An arginine on one of the target's helices sits between opposite charges in the starting complex, with a salt bridge to a heavy-chain glutamate and a heavy-chain arginine close by. The target is the ATP-cone domain of the transcriptional repressor NrdR from Halorhodospira halophila, and the binder is an antibody Fv. Every structure and effect here comes from computational prediction, with no experiment to confirm it.

Target: PRVVKSDGRREAFDEDKLRLGFRRALEKRPVATEAVEAAVRRVCKRVSGAGEREVAANVIGEYVMEELRELDVVAYVRFASVYRRFEDVGA

Starting design: VH: EVQLVESGGGLVQPGGSLRLSCAASGFTFSISEMHWVRQAPGKGLEWVAYISLLEGDIYYADSVKGRFTISADTSKNTAYLQMNSLRAEDTAVYYCAREDLRERYYFDDDVYWGQGTLVTVSS VL: DIQMTQSPSSLSASVGDRVTITCRASQSSTILVAWYQQKPGKAPKLLIYSNSNLQSGVPSRFSGSRSGTDFTLTISSLQPEDFATYYCQQINAPPRWTFGQGTKVEIK

Predicted structure:
């Protein structure tokens, strides 16, 4: 599917971009590579399984946040604070 | 509009010190990732340093580690590069660049560059 | 660190030619690659981000792709304003940028 960015741009969904996002959020956290890969696969399934031609980037952000909550609460809190701050500031 | 303006470049002798500034406007500085990248005359781009203003993480290229220090003052929307023990090979145009933390979460991925400031290290 | 080996270092081409520039990553780990265009005396200009996405305002003749550890920038029909130096860039975790050595595209 296509990912719709907040400024209206569209890009193809990229599993590698998603994986890098998890790795950055979980940097220096004690989370196994296997667990990260499983989380990536679950998000990919949700994105493709919805059957929509397009998915909003912030919806993917919410899926990532749900997975981080299960993986590492510290990473989740940091991610959530960035996400909320961006929602307030970014247009 | 996003603007990054580097300043502080100039001529300095080997072993000397110089402090570069990158004044930022047009975006939320406190959640930005700031980079310094340099380009020696006639050469390619070389990444130098990184700071996350929200998370406080800092990384350096091996070629400058121990000699350069990146920092920022969020009250002035300015990033800095303190360069000590300068060598001839540090001669370059120094660019600051801004990366948005949104890249990790499928938000906007824009990278903005300043116009650069020249540092010449010569006897 | 992940090294990006860019080839060719230079090439000569005519207006209308298809031009291909390649960067190879030293590791097979997760990598996002960006491509930049730089003209003399100017800061680099972002063309392609996240391997294959066109930056706003960049002509559709530019495209990017990935195959394993090989990343490719293609200009489908070279235009006079495309004569410049091109760089690939990778982002890793922790956040570090590494640039390819550059490819100078010159008029034949």
């Amino acid at each position: 599917p296509r990912v719709v960015k907040s400024d209206g741009r569209r890009e193809a969904f990229d599993e590698d971009k998603l994986r890098l996002g998890f790795r950055r959020a979980l940097e220096k956290r004690p989370v196994a590579t296997e667990a990260v890969e499983a989380a990536v696969r679950r998000v990919c399934k949700r994105v493709s399984g919805a059957g929509e031609r397009e998915v909003a980037a912030n919806v993917i952000g919410e899926y990532v946040m749900e997975e981080l909550r299960e993986l590492d609460v510290v990473a989740y809190v940091r991610f959530a604070s960035v996400y909320r701050r961006f929602e307030d500031v970014g247009a | 509009e996003v603007q990054l303006v580097e300043s502080g470049g100039g001529l300095v002798q080997p072993g000397g010190s110089l402090r570069l500034s990158c004044a930022a406007s047009g975006f939320t500085f406190s959640i930005s990732e700031m980079h310094w990248v340099r380009q020696a005359p006639g050469k390619g781009l070389e990444w130098v340093a990184y700071i996350s203003l929200l998370e406080g993480d800092i990384y350096y290229a091996d070629s400058v580690k121990g000699r350069f220090t990146i920092s920022a003052d969020t009250s002035k929307n300015t990033a800095y590069l303190q360069m000590n023990s300068l060598r001839a090979e540090d001669t370059a145009v120094y660019y600051c660049a801004r990366e948005d933390l949104r890249e990790r979460y499928y938000f906007d991925d824009d990278v903005y560059w300043g116009q650069g400031t020249l540092v010449t290290v010569s006897s | 660190d992940i090294q990006m080996t860019q080839s060719p270092s230079s090439l000569s081409a005519s207006v209308g030619d298809r031009v291909t520039i390649t960067c190879r990553a030293s590791q097979s780990s997760t990598i996002l690659v960006a491509w930049y265009q730089q003209k003399p005396g100017k800061a680099p200009k972002l063309l392609i981000y996240s391997n294959s996405n066109l930056q706003s305002g960049v002509p559709s003749r530019f495209s990017g792709s990935r195959s394993g550890t090989d990343f490719t920038l293609t200009i489908s029909s070279l235009q006079p304003e495309d004569f410049a130096t091109y760089y690939c860039q990778q982002i890793n975790a922790p956040p570090r940028w590494t640039f390819g050595q550059g490819t100078k595209v010159e008029i034949k």

Numbering is sequential along each chain. That arginine is target R24, and its partner is heavy-chain E33. CDR-H3 supplies much of the starting interface, while the light chain meets target residues including K17, L20 and R23. Each mutant is built on the baseline, the best design so far, and compared with it.

## Mutant 1

Heavy-chain L54Y/light-chain N53Y is predicted to weaken binding. In the baseline, these CDR-H2 and CDR-L2 residues rest against target V82 and E11, respectively. The mutant cannot be placed reliably, so its contacts offer no explanation.

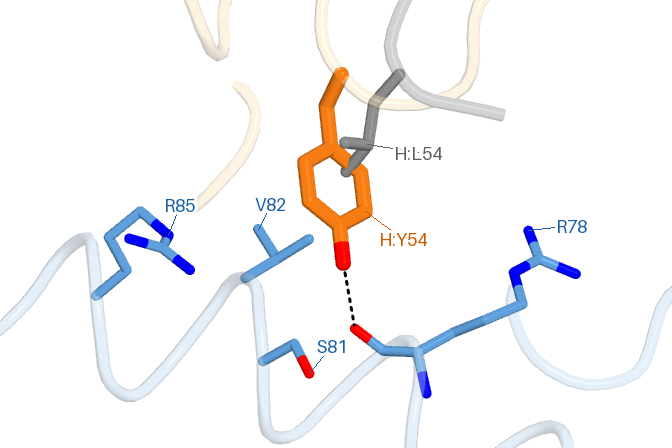
Heavy-chain L54Y near target R78, S81, V82 and R85, with the old side chain gray, the new one orange and the target's residues blue. The close-ups each come from a single predicted structure, whose polar contacts are dashed; the description keeps to bonds found in a majority of the models.

## Mutant 2

Heavy-chain Y59G/light-chain N92K underperforms in silico. Glycine removes the CDR-H2 hydroxyl that hydrogen-bonds to target E27, while lysine adds positive charge in CDR-L3, where asparagine only grazed target L20. Either could hurt, but the modelled complex is too uncertain to tell.

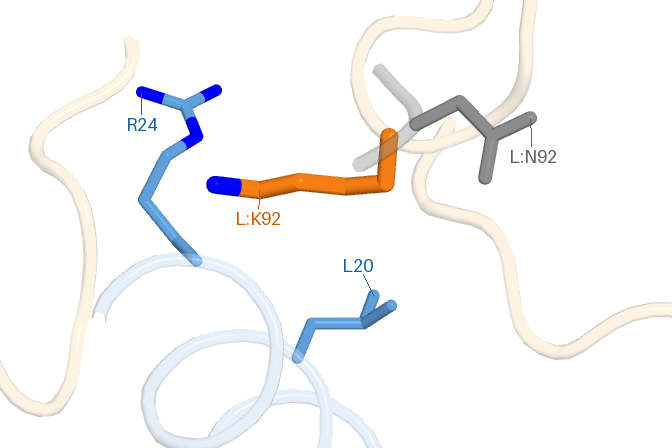
Light-chain N92K with target L20 and R24.

## Mutant 3

Heavy-chain D109F/light-chain N92G is predicted to boost binding and becomes the baseline. In CDR-H3, D109 had a salt bridge to target K17 but lay near the like-charged target E11; phenylalanine makes no stable contact. Light-chain G92 gains a backbone hydrogen bond to target R23.

CDR-H3 also settles differently: heavy-chain E103 now engages target K5 and S6, and heavy-chain F107 lies against target K17, L20 and R24. The gain may come from this wider rearrangement, and neither change can take sole credit.

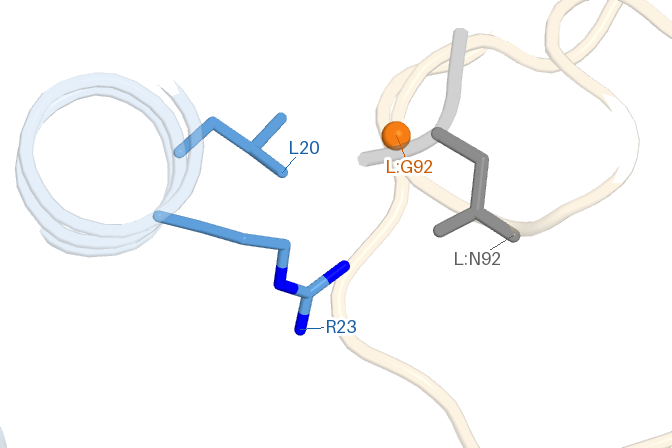
Light-chain N92G with target L20 and R23.

## Mutant 4

Heavy-chain L54Y/Y105F is predicted to be neutral, and the baseline stays. Y54 keeps contact with target V82 but loses F79. In CDR-H3, F105 gives up a hydrogen bond to the target F79 backbone yet still covers G61, V64, M65, F79 and Y83. This largely nonpolar patch seems to need the ring more than the hydroxyl.

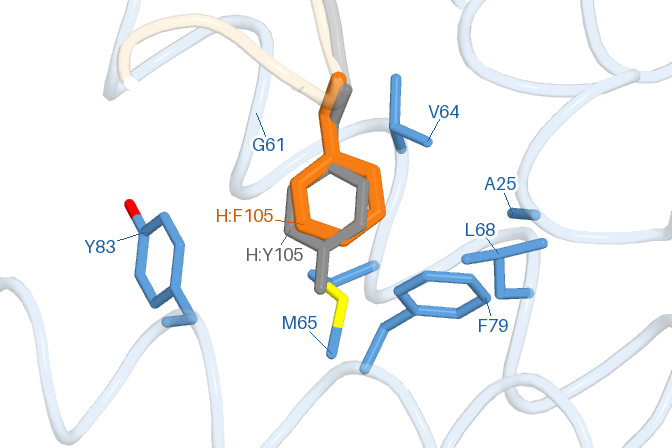
Heavy-chain Y105F among target G61, V64, M65, F79 and Y83.

## Mutant 5

Heavy-chain I31L/light-chain L32G is inferior by the score. The CDR-H1 position is peripheral with either side chain. In CDR-L1, however, L32 lay against target K17 and L20, and glycine only brushes L20. Lost packing is a plausible cause, although the hydrogen bond from heavy-chain Y59 to target E27 also disappears.

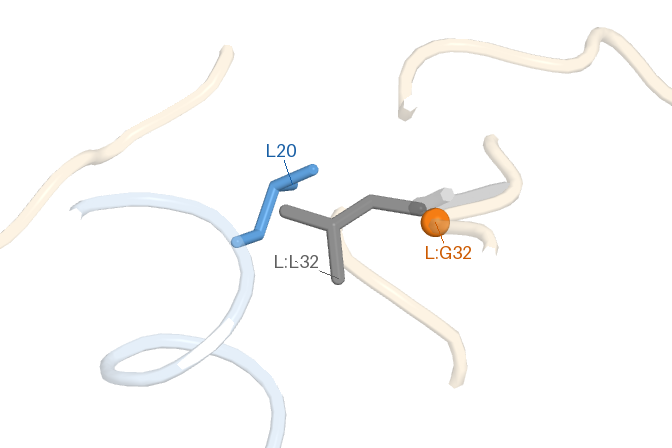
Light-chain L32G near target L20, with the old binder laid onto the new pose.

## Mutant 6

Heavy-chain E55D/Y106E leaves predicted binding about the same and is not kept. In CDR-H2, position 55 trades packing on target F79 for a salt bridge to R78. In CDR-H3, Y106 touched target V3, F13, K17 and I60 and hydrogen-bonded to the D14 backbone. Glutamate retains K17 and pairs with target K5, though it lies near E11. The new salt bridges may offset the missing ring.

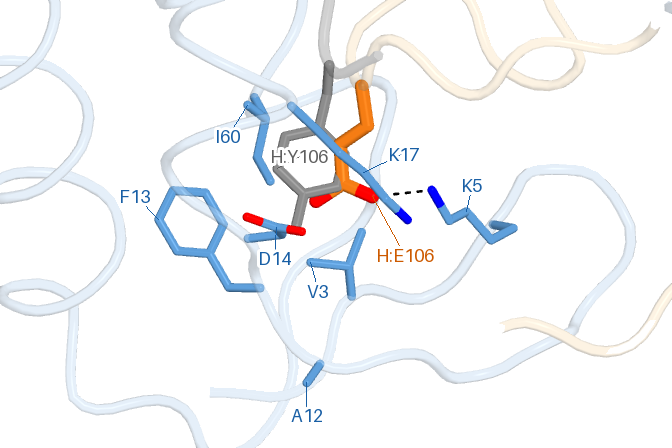
Heavy-chain Y106E with target V3, K5, F13, D14, K17 and I60.

## Mutant 7

Heavy-chain L54F/light-chain T30K is predicted to diminish binding. F54 leaves target F79 and V82 for S81. In CDR-L1, T30 fitted against target D16, R19 and L20, with a backbone hydrogen bond to R23; lysine keeps only packing on R23. A long cation may suit this arginine-rich helix poorly, but the two changes are not separated.

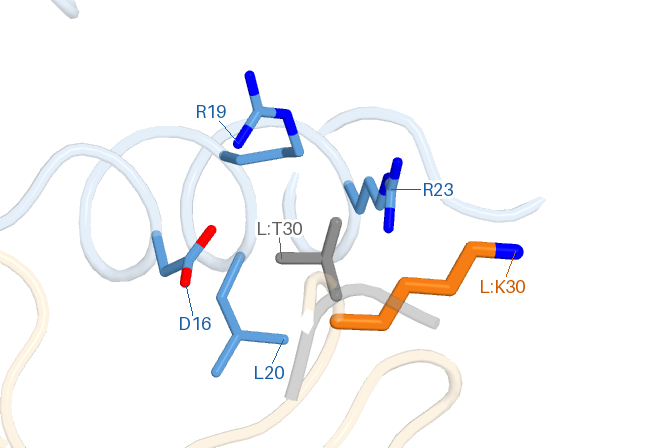
Light-chain T30K with target D16, R19, L20 and R23.

## Mutant 8

Heavy-chain D57N makes no clear difference in silico, so the baseline stands. This CDR-H2 aspartate lay near the like-charged target E27 while forming a salt bridge to K28. Asparagine only skims both, so losing a repulsion and an attraction may roughly cancel.

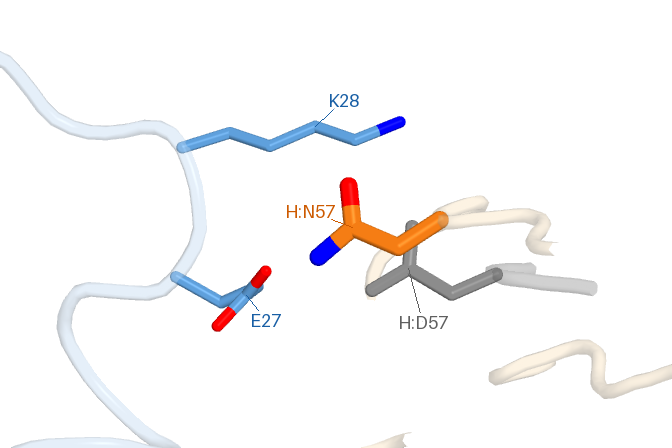
Heavy-chain D57N with target E27 and K28.

## Mutant 9

Heavy-chain E103S is predicted to be deleterious. Glutamate lay against target K5 and S6, hydrogen-bonding to both the side chain and backbone of S6. Serine bonds to target R24 instead, and heavy-chain Y105 loses target G61 and M65. A side chain that reaches S6 may help hold CDR-H3 in place.

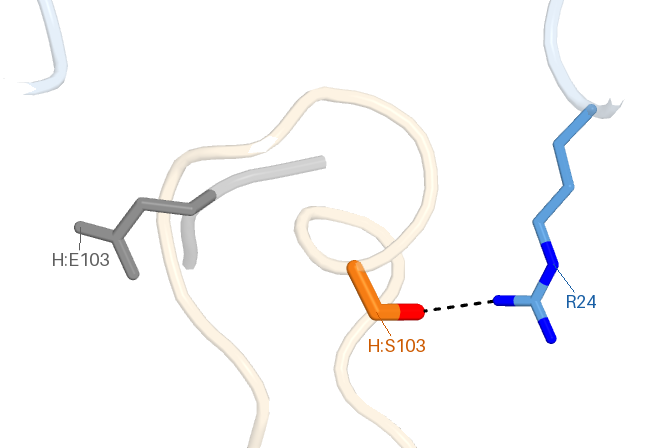
Heavy-chain E103S near target R24, with the old binder laid onto the new pose.

## Mutant 10

Heavy-chain I31A/F107R scores as inferior to the baseline. Alanine gives up contacts that were already faint. R107 preserves the backbone hydrogen bond with target K17 and contact with L20, but loses packing on K17 and R24 and brings its charge close to R24. Repulsion there is a reasonable suspect, though this pair does not isolate it.

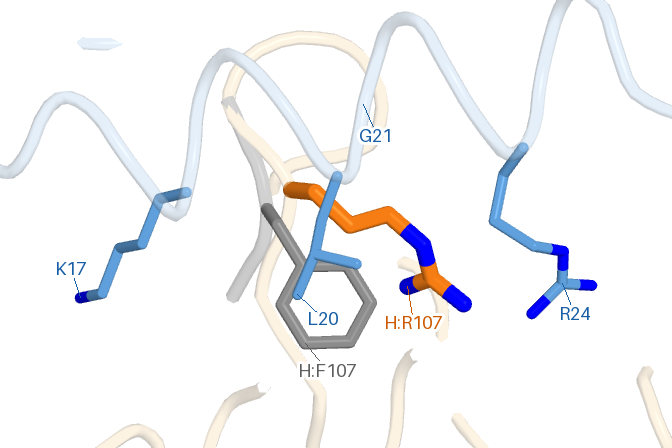
Heavy-chain F107R with target K17, L20, G21 and R24.

## Mutant 11

Light-chain T30V/R96P is predicted to weaken binding. Although similar in size to threonine, valine keeps none of its contacts with target D16, R19, L20 or R23. Proline removes the CDR-L3 salt bridge to target E27, along with a like-charge approach to R24. Light-chain G92 also loses its bond to target R23, so several losses could contribute.

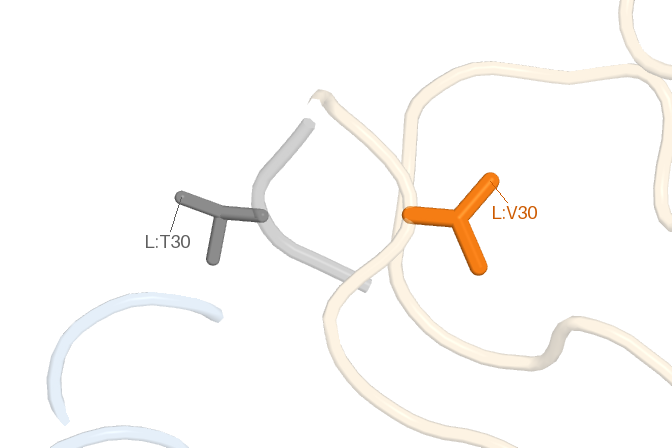
Light-chain T30V, with the old binder laid onto the new pose and no target residue close enough to draw.

## Mutant 12

Heavy-chain Y106R underperforms in silico. The tyrosine's packing and its bond to the target D14 backbone are lost, and arginine makes only glancing contact with target K5, S6 and A57. Heavy-chain E103 loses its bonds to target S6 too. Unlike the earlier glutamate, arginine cannot pair with target K5, so it may have nothing to offer in place of the ring.

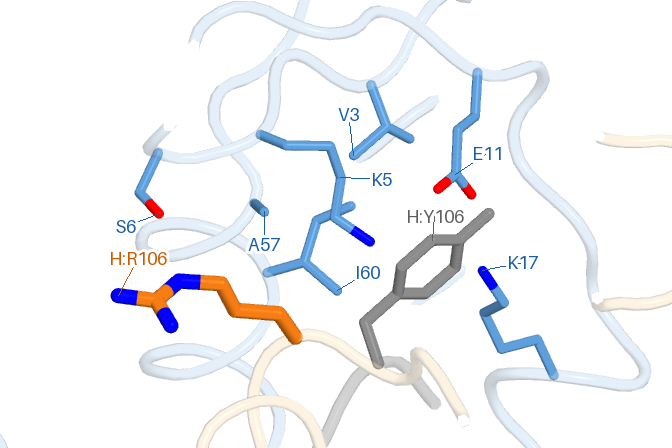
Heavy-chain Y106R with target V3, K5, S6, K17 and I60.

## Mutant 13

Heavy-chain E103N/F107W is predicted to diminish binding. The pose shifts: N103 loses target K5 and S6 and merely grazes R24, while W107 leaves target K17, L20 and R24 for faint contact with K5 and A57. Asparagine may be too short, tryptophan too bulky, or both.

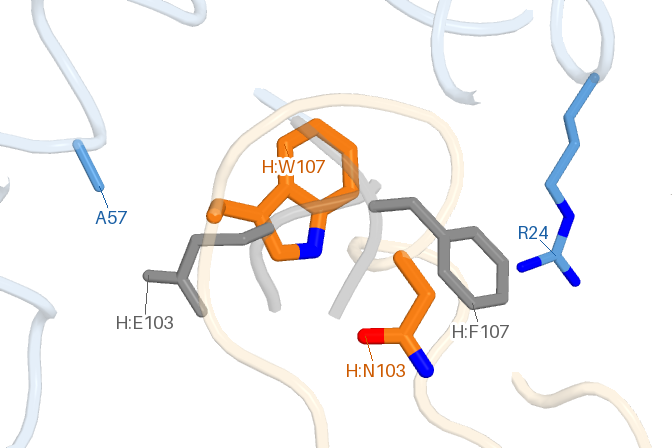
Heavy-chain E103N/F107W near target R24 and A57, with the old binder laid onto the new pose.

## Mutant 14

Heavy-chain E103Y/light-chain L32F is superior by the score and is carried forward. Y103 keeps both hydrogen bonds to target S6 and the packing on K5, and adds A57. This suggests that reach and hydrogen bonding matter more here than negative charge.

F32 extends the leucine's footprint on target K17 and L20 to D14 and D16, although the salt bridge from light-chain R66 to target D16 is lost. Both rings add packing, and their shares of the gain are unknown.

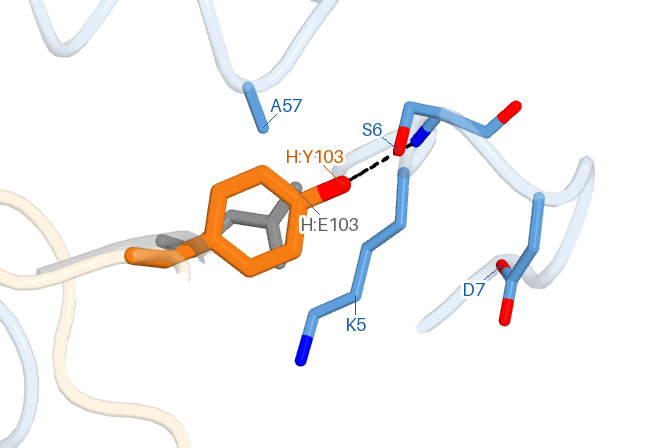
Heavy-chain E103Y with target K5, S6, D7 and A57.

## Mutant 15

Heavy-chain D57F is predicted to strengthen binding and becomes the baseline. Phenylalanine replaces the aspartate's mixed charge interactions with packing on target E27 and K28, whose side chains offer nonpolar stems. Since asparagine removed the same charge without a predicted gain on the previous baseline, the added packing probably accounts for the benefit.

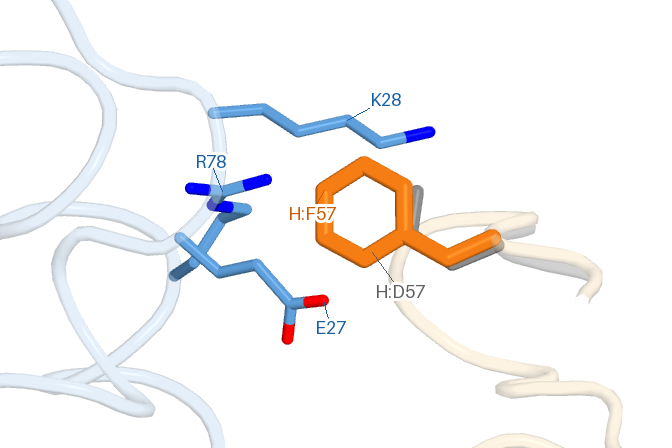
Heavy-chain D57F with target E27, K28 and R78.

## Mutant 16

Heavy-chain S30W/light-chain R96Q is predicted to be strongly deleterious. In CDR-H1, W30 rests on target R85, which serine only grazed. Q96 loses the salt bridge to target E27 and makes no lasting contact, while heavy-chain Y59 loses its packing on target E27 and K28. Both mutants lacking light-chain R96 fare worse, which suggests the salt bridge matters, though each carries a second change.

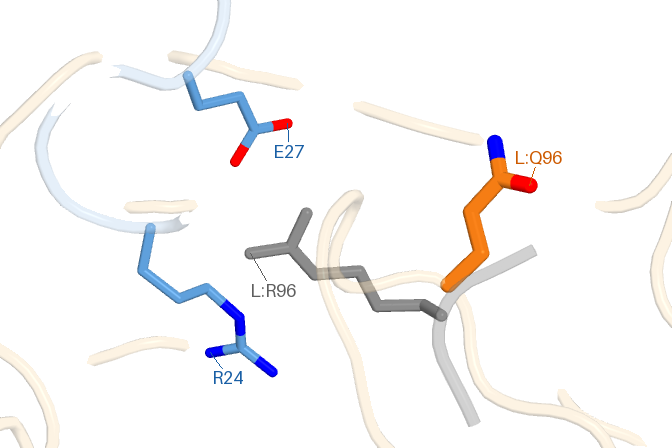
Light-chain R96Q with target R24 and E27.

## Mutant 17

Light-chain G92E underperforms the baseline in silico. Glutamate might be expected to pair with target R23, yet it makes no stable contact, and the backbone hydrogen bonds to R23 from light-chain positions 92 and 30 both vanish. Glycine's small size or flexibility probably lets the backbone approach this arginine.

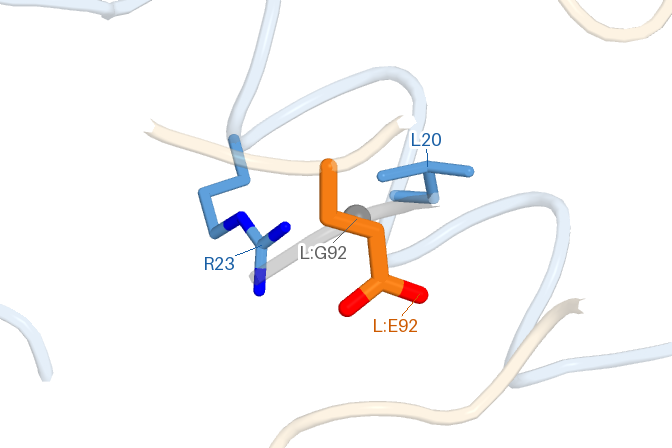
Light-chain G92E with target L20 and R23.

## Mutant 18

Light-chain A93Y is predicted to weaken binding. The CDR-L3 alanine only brushed target R23, whereas tyrosine lies against R23, R24 and E27 and hydrogen-bonds to E27. However, light-chain T30 and G92 both lose their backbone bonds to target R23, with G92 switching to R24. The new contacts apparently fail to repay that disruption.

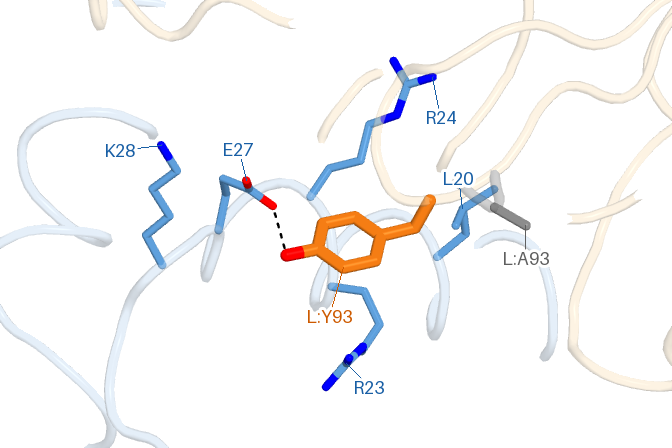
Light-chain A93Y among target L20, R23, R24, E27 and K28, with the old binder laid onto the new pose.

## What the target wants

The best design is mutant 15, carrying heavy-chain D57F/E103Y/D109F and light-chain L32F/N92G. It far outperforms the start in silico, with a confidently predicted interface.

Final design: VH: EVQLVESGGGLVQPGGSLRLSCAASGFTFSISEMHWVRQAPGKGLEWVAYISLLEGFIYYADSVKGRFTISADTSKNTAYLQMNSLRAEDTAVYYCAREDLRYRYYFDFDVYWGQGTLVTVSS VL: DIQMTQSPSSLSASVGDRVTITCRASQSSTIFVAWYQQKPGKAPKLLIYSNSNLQSGVPSRFSGSRSGTDFTLTISSLQPEDFATYYCQQIGAPPRWTFGQGTKVEIK

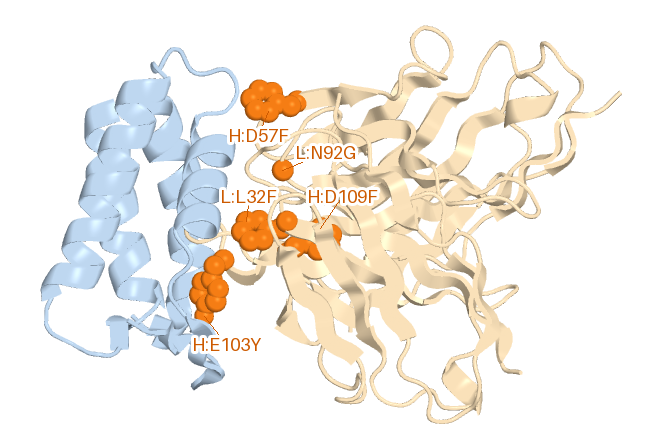
The whole final complex, with the target pale blue, the binder pale orange and side chains that differ from the start as orange spheres.

The predictions favor a CDR-H3 rich in aromatic side chains. Heavy-chain 103 needs to reach and hydrogen-bond to target S6, as tyrosine and glutamate do. Heavy-chain 105 suits a ring against target G61, V64, F79 and Y83. Heavy-chain Y106 covers target V3, F13, L18 and I60, though glutamate was tolerated alongside E55D. Heavy-chain F107 and light-chain F32 both lie against target K17 and L20, and heavy-chain F57 adds packing on target E27 and K28.

Polar contacts surround these rings. In the model, heavy-chain E33 and E99 pair with target R24, and heavy-chain D108 with target K5, though none was varied. Target E27 takes a hydrogen bond from heavy-chain Y59 and a salt bridge from light-chain R96. Target R23 is held by the backbones of light-chain T30 and G92.

The predictions disfavor short side chains at heavy-chain 103, arginine at heavy-chain 106, and extra bulk at light-chain 92 or 93. Evidence from paired changes also argues against replacing heavy-chain F107 or light-chain T30 and R96, and against shrinking light-chain 32. Added packing appears to help when the existing bonds to target S6, R23 and E27 survive.